# Designing a minibinder against ribose 5-phosphate isomerase B

How do you grip a surface that is partly greasy and partly charged? Covering hydrocarbon pays, but every polar group stripped of water needs a new partner. That is the problem posed by this site on ribose 5-phosphate isomerase B from Myxococcota. All structures and binding outcomes here come from computer models, not measurements.

Target sequence: MTDKKLSETLALGADHGGFRLKNLIKGELVARGYTVVDLGTNDEASVDYPDYGHEAAKGIVAGTFSRAILVCGTGVGMAIAANRHPGVRAVNCSDTFTARMSRSHNASNVLALGERVVGPSLAMDIVDAWLGSEPSTDPRHVRRVAKLEPS

Starting binder, 81 residues: SELDRLERELENATEAERAEIYEQLSRILRREGLSDAELRTIARIAALIVAESSQSSSEQSKRNEADAFALYKRAQEALDQ

Predicted starting complex, target first:
């Protein structure tokens, strides 16, 4: 075995309002060697963003994907849709600090971005901050994250 | 297991080998009585074929990607039921 670096699979998804930014992110992540599955959409034909949010979230619950990046016009709807799924922790971020902290403190596994909110350079900074951060093992954060699931 | 073997074979698979792994997964998915764990493994292997195939622009890799994506969707749909 000459290369064993396929340790996580990232999903990318977008509606018609976010597919251009999704495709830019896809190109950058593939160039950097990430394992990426593109769920669509890939053109301007109108689609319903919850379909993509639900598909990504279901893949995370099933263990098919470790994390997902979802793009729509604002990112808000994608986060709402993904958060309907137990074990999915989606965050809508417009800055690098919240993206990083959402990983370290909240163990976020879905990053939602708005193509109408962030430009491509900022989007990649946010993605890099989010991908480069790991969940804390501090018992405080582990306990709080566990409490996100309704009892 | 049969699925564990296929997952290991994928790690250094050529384009032709990915197509053969797809064919075996497709045959397995048509069986009755698959457990959720088996369906999750099929979905994971299919998703990996998609990701690896998307890194090449060859016609074989494009076919592999499209076929594996459809298989991933079928496995995921079965899990939803």
């Amino acid at each position: 075995m000459t290369d064993k670096k396929l340790s996580e699979t990232l999903a990318l998804g977008a509606d018609h309002g976010g597919f251009r930014l999704k495709n830019l992110i896809k190109g950058e992540l593939v160039a950097r060697g990430y394992t990426v599955v593109d769920l669509g959409t890939n053109d301007e034909a109108s689609v319903d963003y919850p379909d993509y949010g639900h598909e990504a979230a279901k893949g995370i619950v099933a263990g098919t994907f470790s994390r997902a990046i979802l793009v729509c016009g604002t990112g808000v709807g994608m986060a709402i849709a993904a958060n309907r799924h137990p074990g999915v922790r989606a965050v809508n971020c417009s800055d690098t600090f919240t993206a990083r902290m959402s990983r370290s403190h909240n163990a976020s596994n879905v990053l939602a971005l708005g193509e109408r909110v962030v430009g491509p350079s900022l989007a990649m900074d946010i993605v890099d901050a989010w991908l480069g951060s790991e969940p804390s093992t501090d018992p405080r954060h582990v306990r709080r994250v566990a409490k996100l699931e309704p009892s | 297991s049969e699925l564990d073997r296929l997952e290991r074979e994928l790690e250094n698979a050529t384009e032709a080998e990915r197509a053969e792994i797809y064919e075996q997964l497709s045959r397995i998915l048509r069986r009755e009585g698959l457990s959720d764990a088996e369906l999750r493994t099929i979905a994971r292997i299919a998703a990996l074929i998609v990701a690896e195939s998307s890194q090449s622009s060859s016609e074989q890799s494009k076919r592999n990607e499209a076929d594996a994506f459809a298989l991933y969707k079928r496995a995921q749909e079965a899990l939803d039921q």

From the binder's third helix, Arg40, Val50 and Ala51 rest against the target's Ala62, Val37 and Thr35, respectively. From the fourth, Phe69 and Tyr72 cover target Leu39, and Tyr72 also meets Thr64 and Phe65. Binder Tyr72 and Lys73 engage target Glu55, while binder Gln76 and Asp80 meet target Lys58.

Mutations are always in the binder. Each variant is built on, and compared with, the baseline: the best design so far.

## Variant 1

What's the likely effect of Ala51Phe with Asp80Glu?

Result: A predicted gain in binding.

The phenylalanine keeps alanine's contact with target Thr35 and extends to Val36. Glu80, one carbon longer than aspartate, preserves the salt bridge to target Lys58. Either could be responsible, and both enter the baseline.

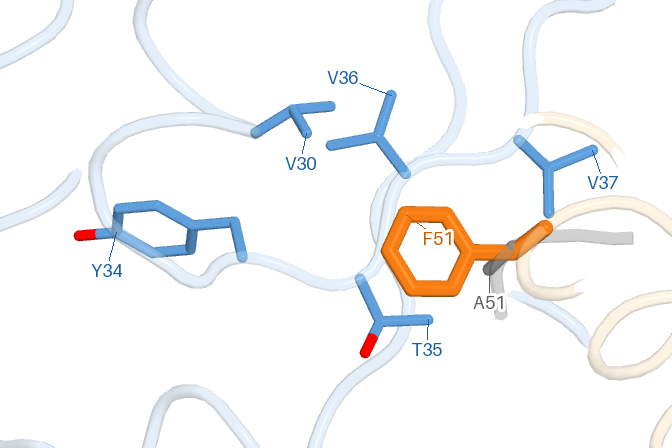
Ala51Phe near target Thr35 and Val36, with the old side chain gray, the new one orange and target residues blue. Each close-up shows one of several predicted models, with close polar atoms joined by dashes; the discussion ignores those that don't recur across predictions.

## Variant 2

Which way does binding move with Tyr72Trp?

Result: Sharply downward, by prediction.

Tyrosine hydrogen-bonds to target Glu55 while its ring lies against Thr64 and Phe65. With tryptophan, the binder cannot be placed reliably. The bulkier ring lacks a hydroxyl, which may cost it that bond.

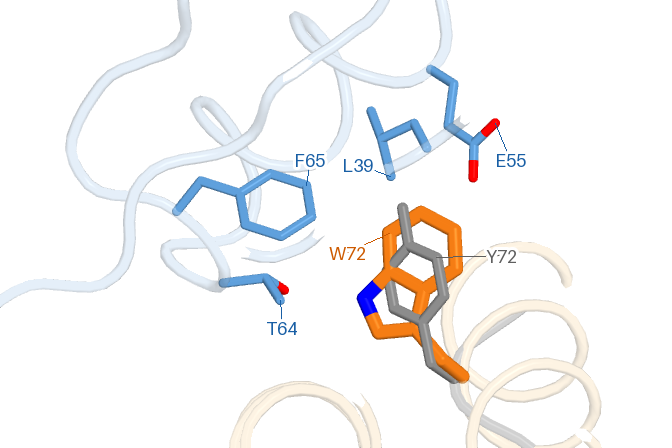
Tyr72Trp overlaid on the earlier pose, beside target Glu55, Thr64 and Phe65.

## Variant 3

Does Leu48Gln with Phe51Leu weaken or strengthen the association?

Result: It is predicted to weaken it greatly.

Leu48 only grazes target Thr9 and Thr35, while Phe51 covers Thr35 and Val36. One mutation adds polarity and the other removes a ring, but with no dependable pose we cannot apportion blame.

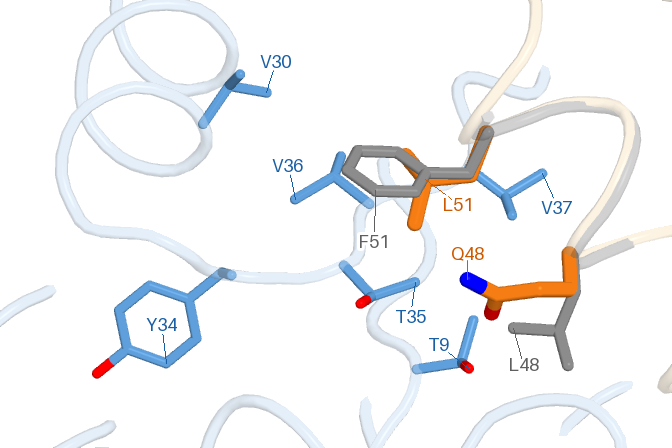
Leu48Gln and Phe51Leu overlaid on the earlier pose, near target Thr9, Thr35 and Val36.

## Variant 4

How does Arg40Lys, Phe51Ala, Lys73Arg and Arg74Ala together stack up against the baseline?

Result: Far ahead in predicted binding.

Lys40 still touches target Ala62, and Arg73 keeps the salt bridge to target Glu55, though it loses lysine's close packing there. Position 74 has no lasting target contact either way. Ala51 gives up target Val36, and binder Gln76 loses a hydrogen bond to the backbone of target Lys58.

These contacts do not explain the gain, but they show that a ring at 51 is dispensable. All four mutations enter the baseline.

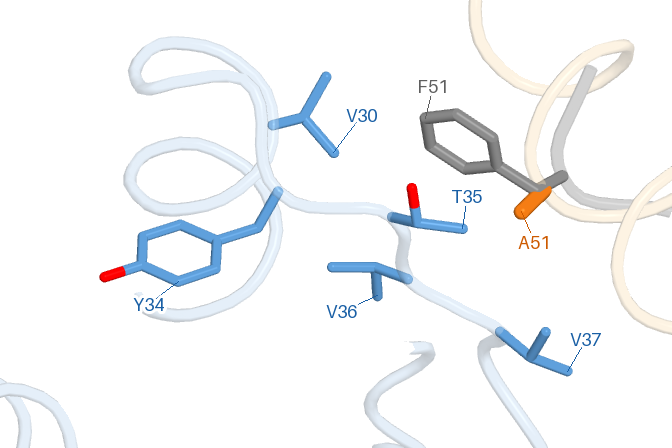
Phe51Ala near target Thr35 and Val36.

## Variant 5

Say we introduce Gln76Glu and Glu80Met. Gain, loss or no real change?

Result: A large predicted loss.

Gln76 was only brushing target Lys58, Gly59, Ala62 and Thr64, but Glu80 held a salt bridge to Lys58 that methionine cannot form. The binder's placement becomes uncertain, so a new acid at 76 seems no substitute.

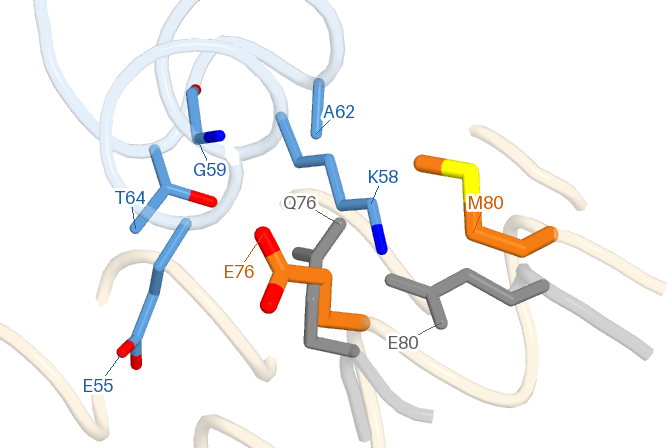
Gln76Glu and Glu80Met near target Lys58, Ala62 and Thr64.

## Variant 6

Would Tyr72Trp be a step backward on the present baseline?

Result: Yes, modelled binding worsens greatly.

Here tyrosine nestles among target Leu39, Glu55, Thr64 and Phe65, still hydrogen-bonded to Glu55. Tryptophan again yields no trustworthy pose, despite the changes around it.

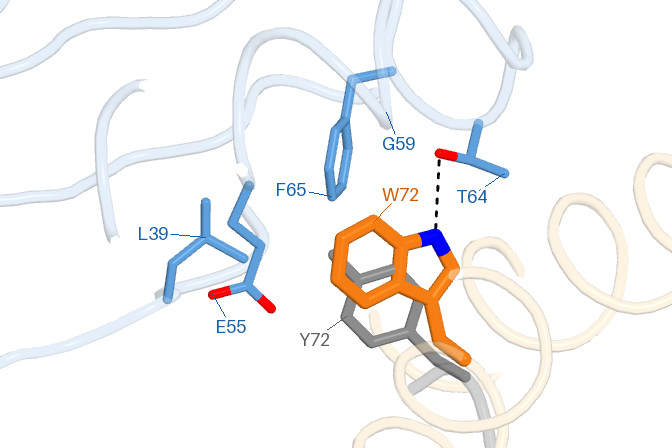
Tyr72Trp among target Leu39, Glu55, Thr64 and Phe65.

## Variant 7

What should we expect from Arg44Met?

Result: A large loss in predicted binding.

Arg44 merely skims target Gly63 and Thr64, yet methionine leaves the binder without a settled position. Such light contacts cannot explain this. Perhaps arginine's charge or polar tip matters at the rim of the site.

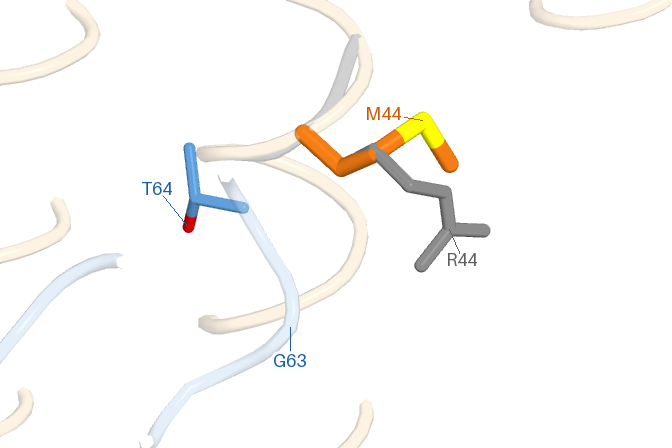
Arg44Met overlaid on the earlier pose, near target Gly63 and Thr64.

## Variant 8

In which direction do Lys40Arg, Ala47Leu, Tyr72Pro and Glu80Arg take binding?

Result: Steeply downward, in the model.

No reliable pose emerges, and there are several suspects. Proline removes the Tyr72 contacts and tends to break helices. Arg80 offers target Lys58 a like charge. Leu47 adds bulk where alanine just reached target Val37, Thr64 and Phe65. Arg40 simply restores the starting residue.

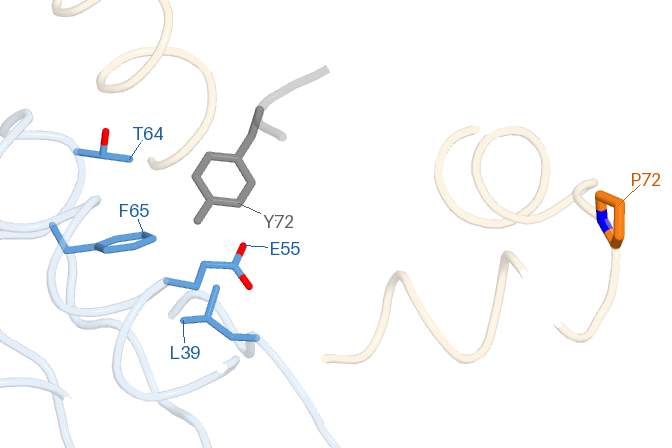
Tyr72Pro overlaid on the earlier pose, among target Leu39, Glu55, Thr64 and Phe65.

## Variant 9

Do Arg73Asn and Glu80Asp tighten or loosen the association?

Result: They are predicted to loosen it greatly.

Short, neutral asparagine cannot replace arginine's salt bridge to target Glu55, and the pose becomes doubtful. Aspartate at 80 did reach target Lys58 in the starting design, so position 73 is the likelier cause.

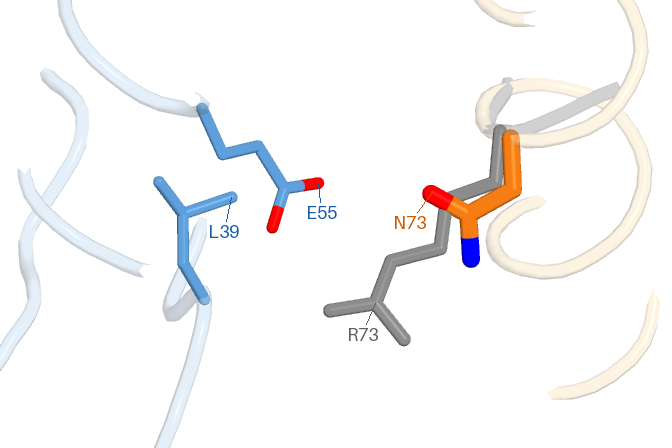
Arg73Asn overlaid on the earlier pose, near target Leu39 and Glu55.

## Variant 10

Where does Gln76His stand against the baseline?

Result: Ahead of it in predicted binding.

Glutamine made only glancing contacts, whereas histidine hydrogen-bonds to target Thr64. Its rigid ring may present a nitrogen more steadily than a flexible amide can. This lone mutation earns the credit and joins the baseline.

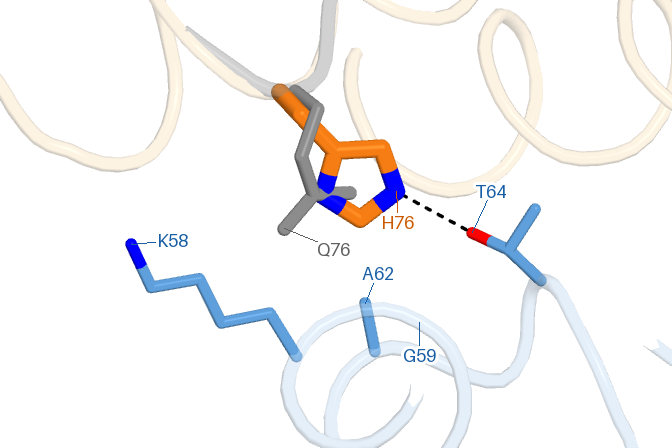
Gln76His near target Lys58, Ala62 and Thr64.

## Variant 11

Suppose we combine Tyr72Trp and His76Ile. Gain, loss or neither?

Result: A heavy predicted loss.

Both replaced residues made hydrogen bonds, Tyr72 to target Glu55 and His76 to target Thr64. The variant finds no convincing pose. Since tryptophan alone was costly on earlier baselines, we learn little about isoleucine.

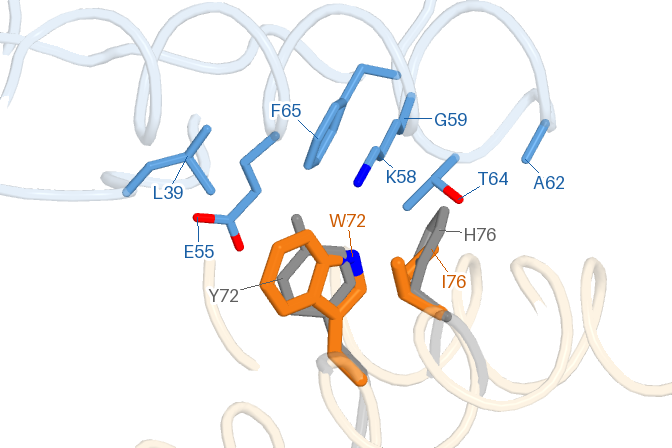
Tyr72Trp and His76Ile overlaid on the earlier pose, near target Glu55 and Thr64.

## Variant 12

Would Glu7Lys, Lys40Ile, Ala43Arg and Arg44Lys set the binder back?

Result: Yes, a long way, by prediction.

Glu7 has no regular target partner, Lys40 touches target Ala62, and Ala43 and Arg44 lightly meet target Thr64. Arginine at 43 might crowd that loop, but the new placement is too uncertain to single out a cause.

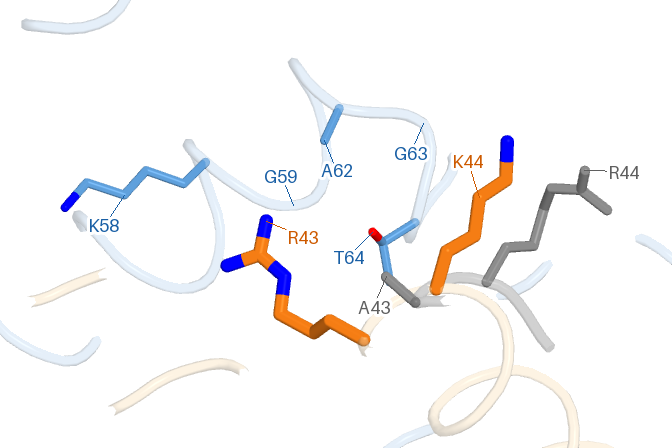
Ala43Arg and Arg44Lys near target Ala62, Gly63 and Thr64.

## Variant 13

What's the likely effect of Ser58Thr with Tyr72Trp?

Result: A large drop in computed binding.

Binder Ser58 sits in a loop with no sustained target contact. No dependable pose is found, and losing Tyr72 is probably explanation enough.

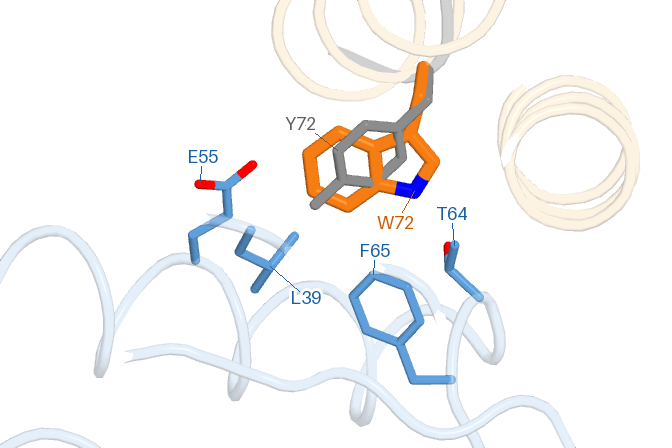
Tyr72Trp overlaid on the earlier pose, beside target Leu39, Glu55 and Phe65.

## Variant 14

Which way does binding go with Glu7Asp, Arg44Leu, Phe69Ile and Leu79Tyr?

Result: Far downward, as modelled.

Phe69 loses the ring that covered target Leu39, Leu79 turns aromatic at the edge of target Ala62, and position 7 had no stable contact. Position 44 becomes hydrophobic, as in variant 7. The pose is unresolved, and any of these could contribute.

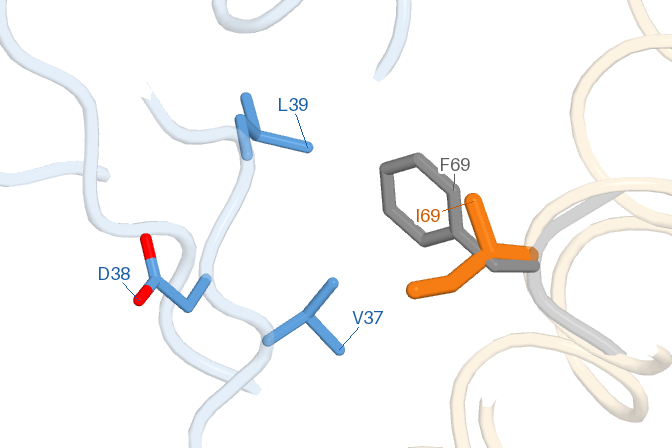
Phe69Ile overlaid on the earlier pose, near target Val37, Asp38 and Leu39.

## Variant 15

Do Arg30Lys, Glu52Ile, Tyr72Phe and His76Met weaken or strengthen the association?

Result: They are predicted to weaken it.

Phe72 stays against target Thr64 and Phe65, but loses Leu39 and Glu55, including the hydrogen bond. Met76 trades the bond to target Thr64 for packing against Lys58 and Ala62. Binder positions 30 and 52 remain clear of the target. Greasy contact apparently does not repay the lost hydrogen bonds.

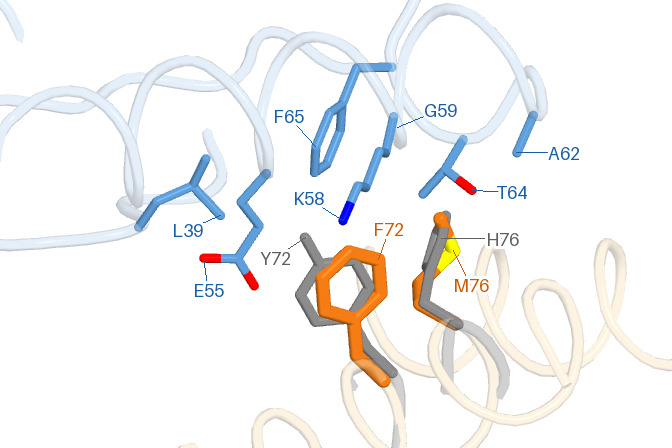
Tyr72Phe and His76Met near target Glu55, Lys58, Thr64 and Phe65.

## Variant 16

How does Arg30Lys alone compare with the baseline?

Result: Roughly level in predicted binding.

Neither side chain makes lasting contact with the target, and the charge is preserved. This points to the other mutations for the loss in variant 15. The baseline keeps arginine.

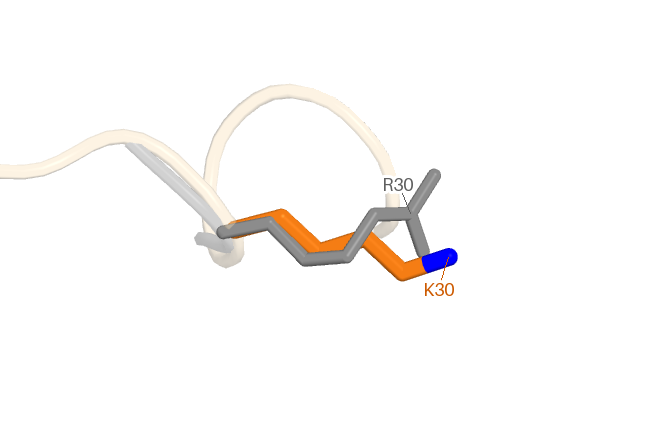
Arg30Lys, with no target residue close enough to draw.

## Variant 17

Say we build in Phe69Leu and Tyr72Trp. Gain, loss or no real change?

Result: A large predicted loss.

This time tryptophan has a pose. It touches target Glu55, Gly59, Thr64 and Phe65 and hydrogen-bonds to Thr64, but gives up Leu39 and the hydrogen bond to Glu55. Leu69 only grazes target Asp38 and Leu39.

Elsewhere, binder Val50 gains target Val37, binder Arg73 packs against target Glu55 and bonds to the Leu39 backbone, and binder Gln55 loses target Val30. So tryptophan can fit, yet the new contacts seem worth less than the old.

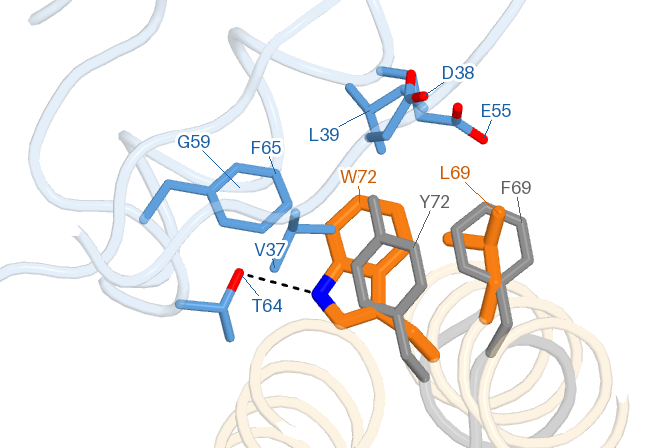
Phe69Leu and Tyr72Trp near target Leu39, Glu55, Thr64 and Phe65.

## Variant 18

Would Lys40Tyr, Leu48Met, Gln55Lys and Arg73Val be a step backward?

Result: Yes, predicted binding falls steeply.

Valine cannot make the salt bridge to target Glu55, a plausible cause. But the binder residues touching target Ala62, Thr35 and Val30 change too, and no credible pose remains to separate the effects.

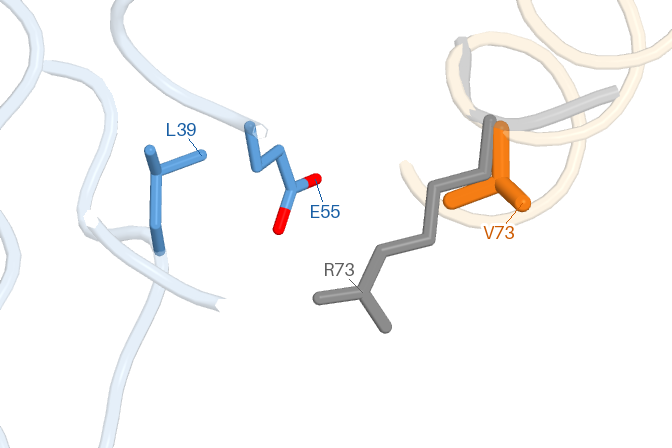
Arg73Val overlaid on the earlier pose, near target Leu39 and Glu55.

## Variant 19

What is Leu48Ala likely to do?

Result: Cause a large loss in predicted binding.

Leucine scarcely reaches target Thr9 and Thr35, yet trimming it leaves the binder's placement in doubt. The contacts do not account for this. Leu48 may instead brace the binder's own helices.

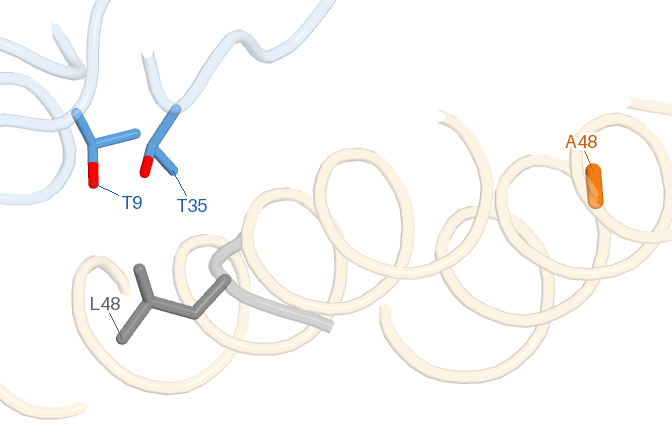
Leu48Ala overlaid on the earlier pose, near target Thr9 and Thr35.

## What the target wants

The best design is variant 10, which carries Arg40Lys, Lys73Arg, Arg74Ala, Gln76His and Asp80Glu, with position 51 back at alanine. It is predicted to bind far better than the start, through a confidently modelled interface.

Final sequence: SELDRLERELENATEAERAEIYEQLSRILRREGLSDAELKTIARIAALIVAESSQSSSEQSKRNEADAFALYRAAHEALEQ

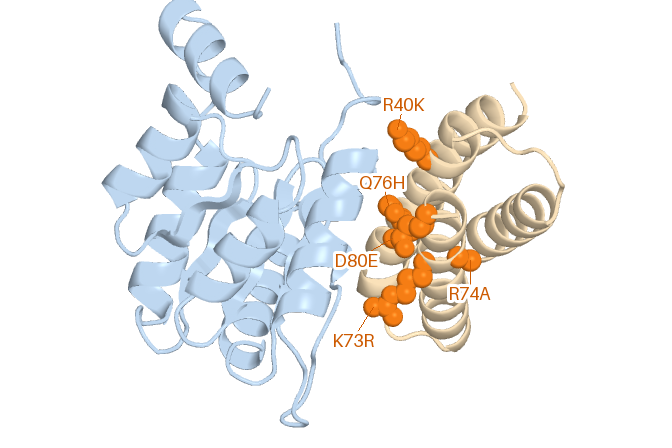
The final complex, target pale blue and binder pale orange, with side chains that differ from the start as orange spheres.

The predictions favor a fourth helix that combines aromatic packing with matched polar partners. Tyr72 covers target Leu39, Thr64 and Phe65 while hydrogen-bonding to Glu55, and Phe69 adds cover over Leu39. Position 73 suits a long positive side chain for target Glu55, position 76 a histidine for target Thr64, and position 80 an acid for target Lys58. On the third helix, Lys40, Ala51 and Gln55 supply packing against target Ala62, Thr35 with Val36, and Val30, respectively.

The predictions argue against tryptophan at 72, and against methionine for Arg44 or alanine for Leu48, however slight those two residues' contacts look. They also disfavor removing the charges at 73 and 80 or the hydrogen bond at 76, although that evidence comes from variants with several mutations.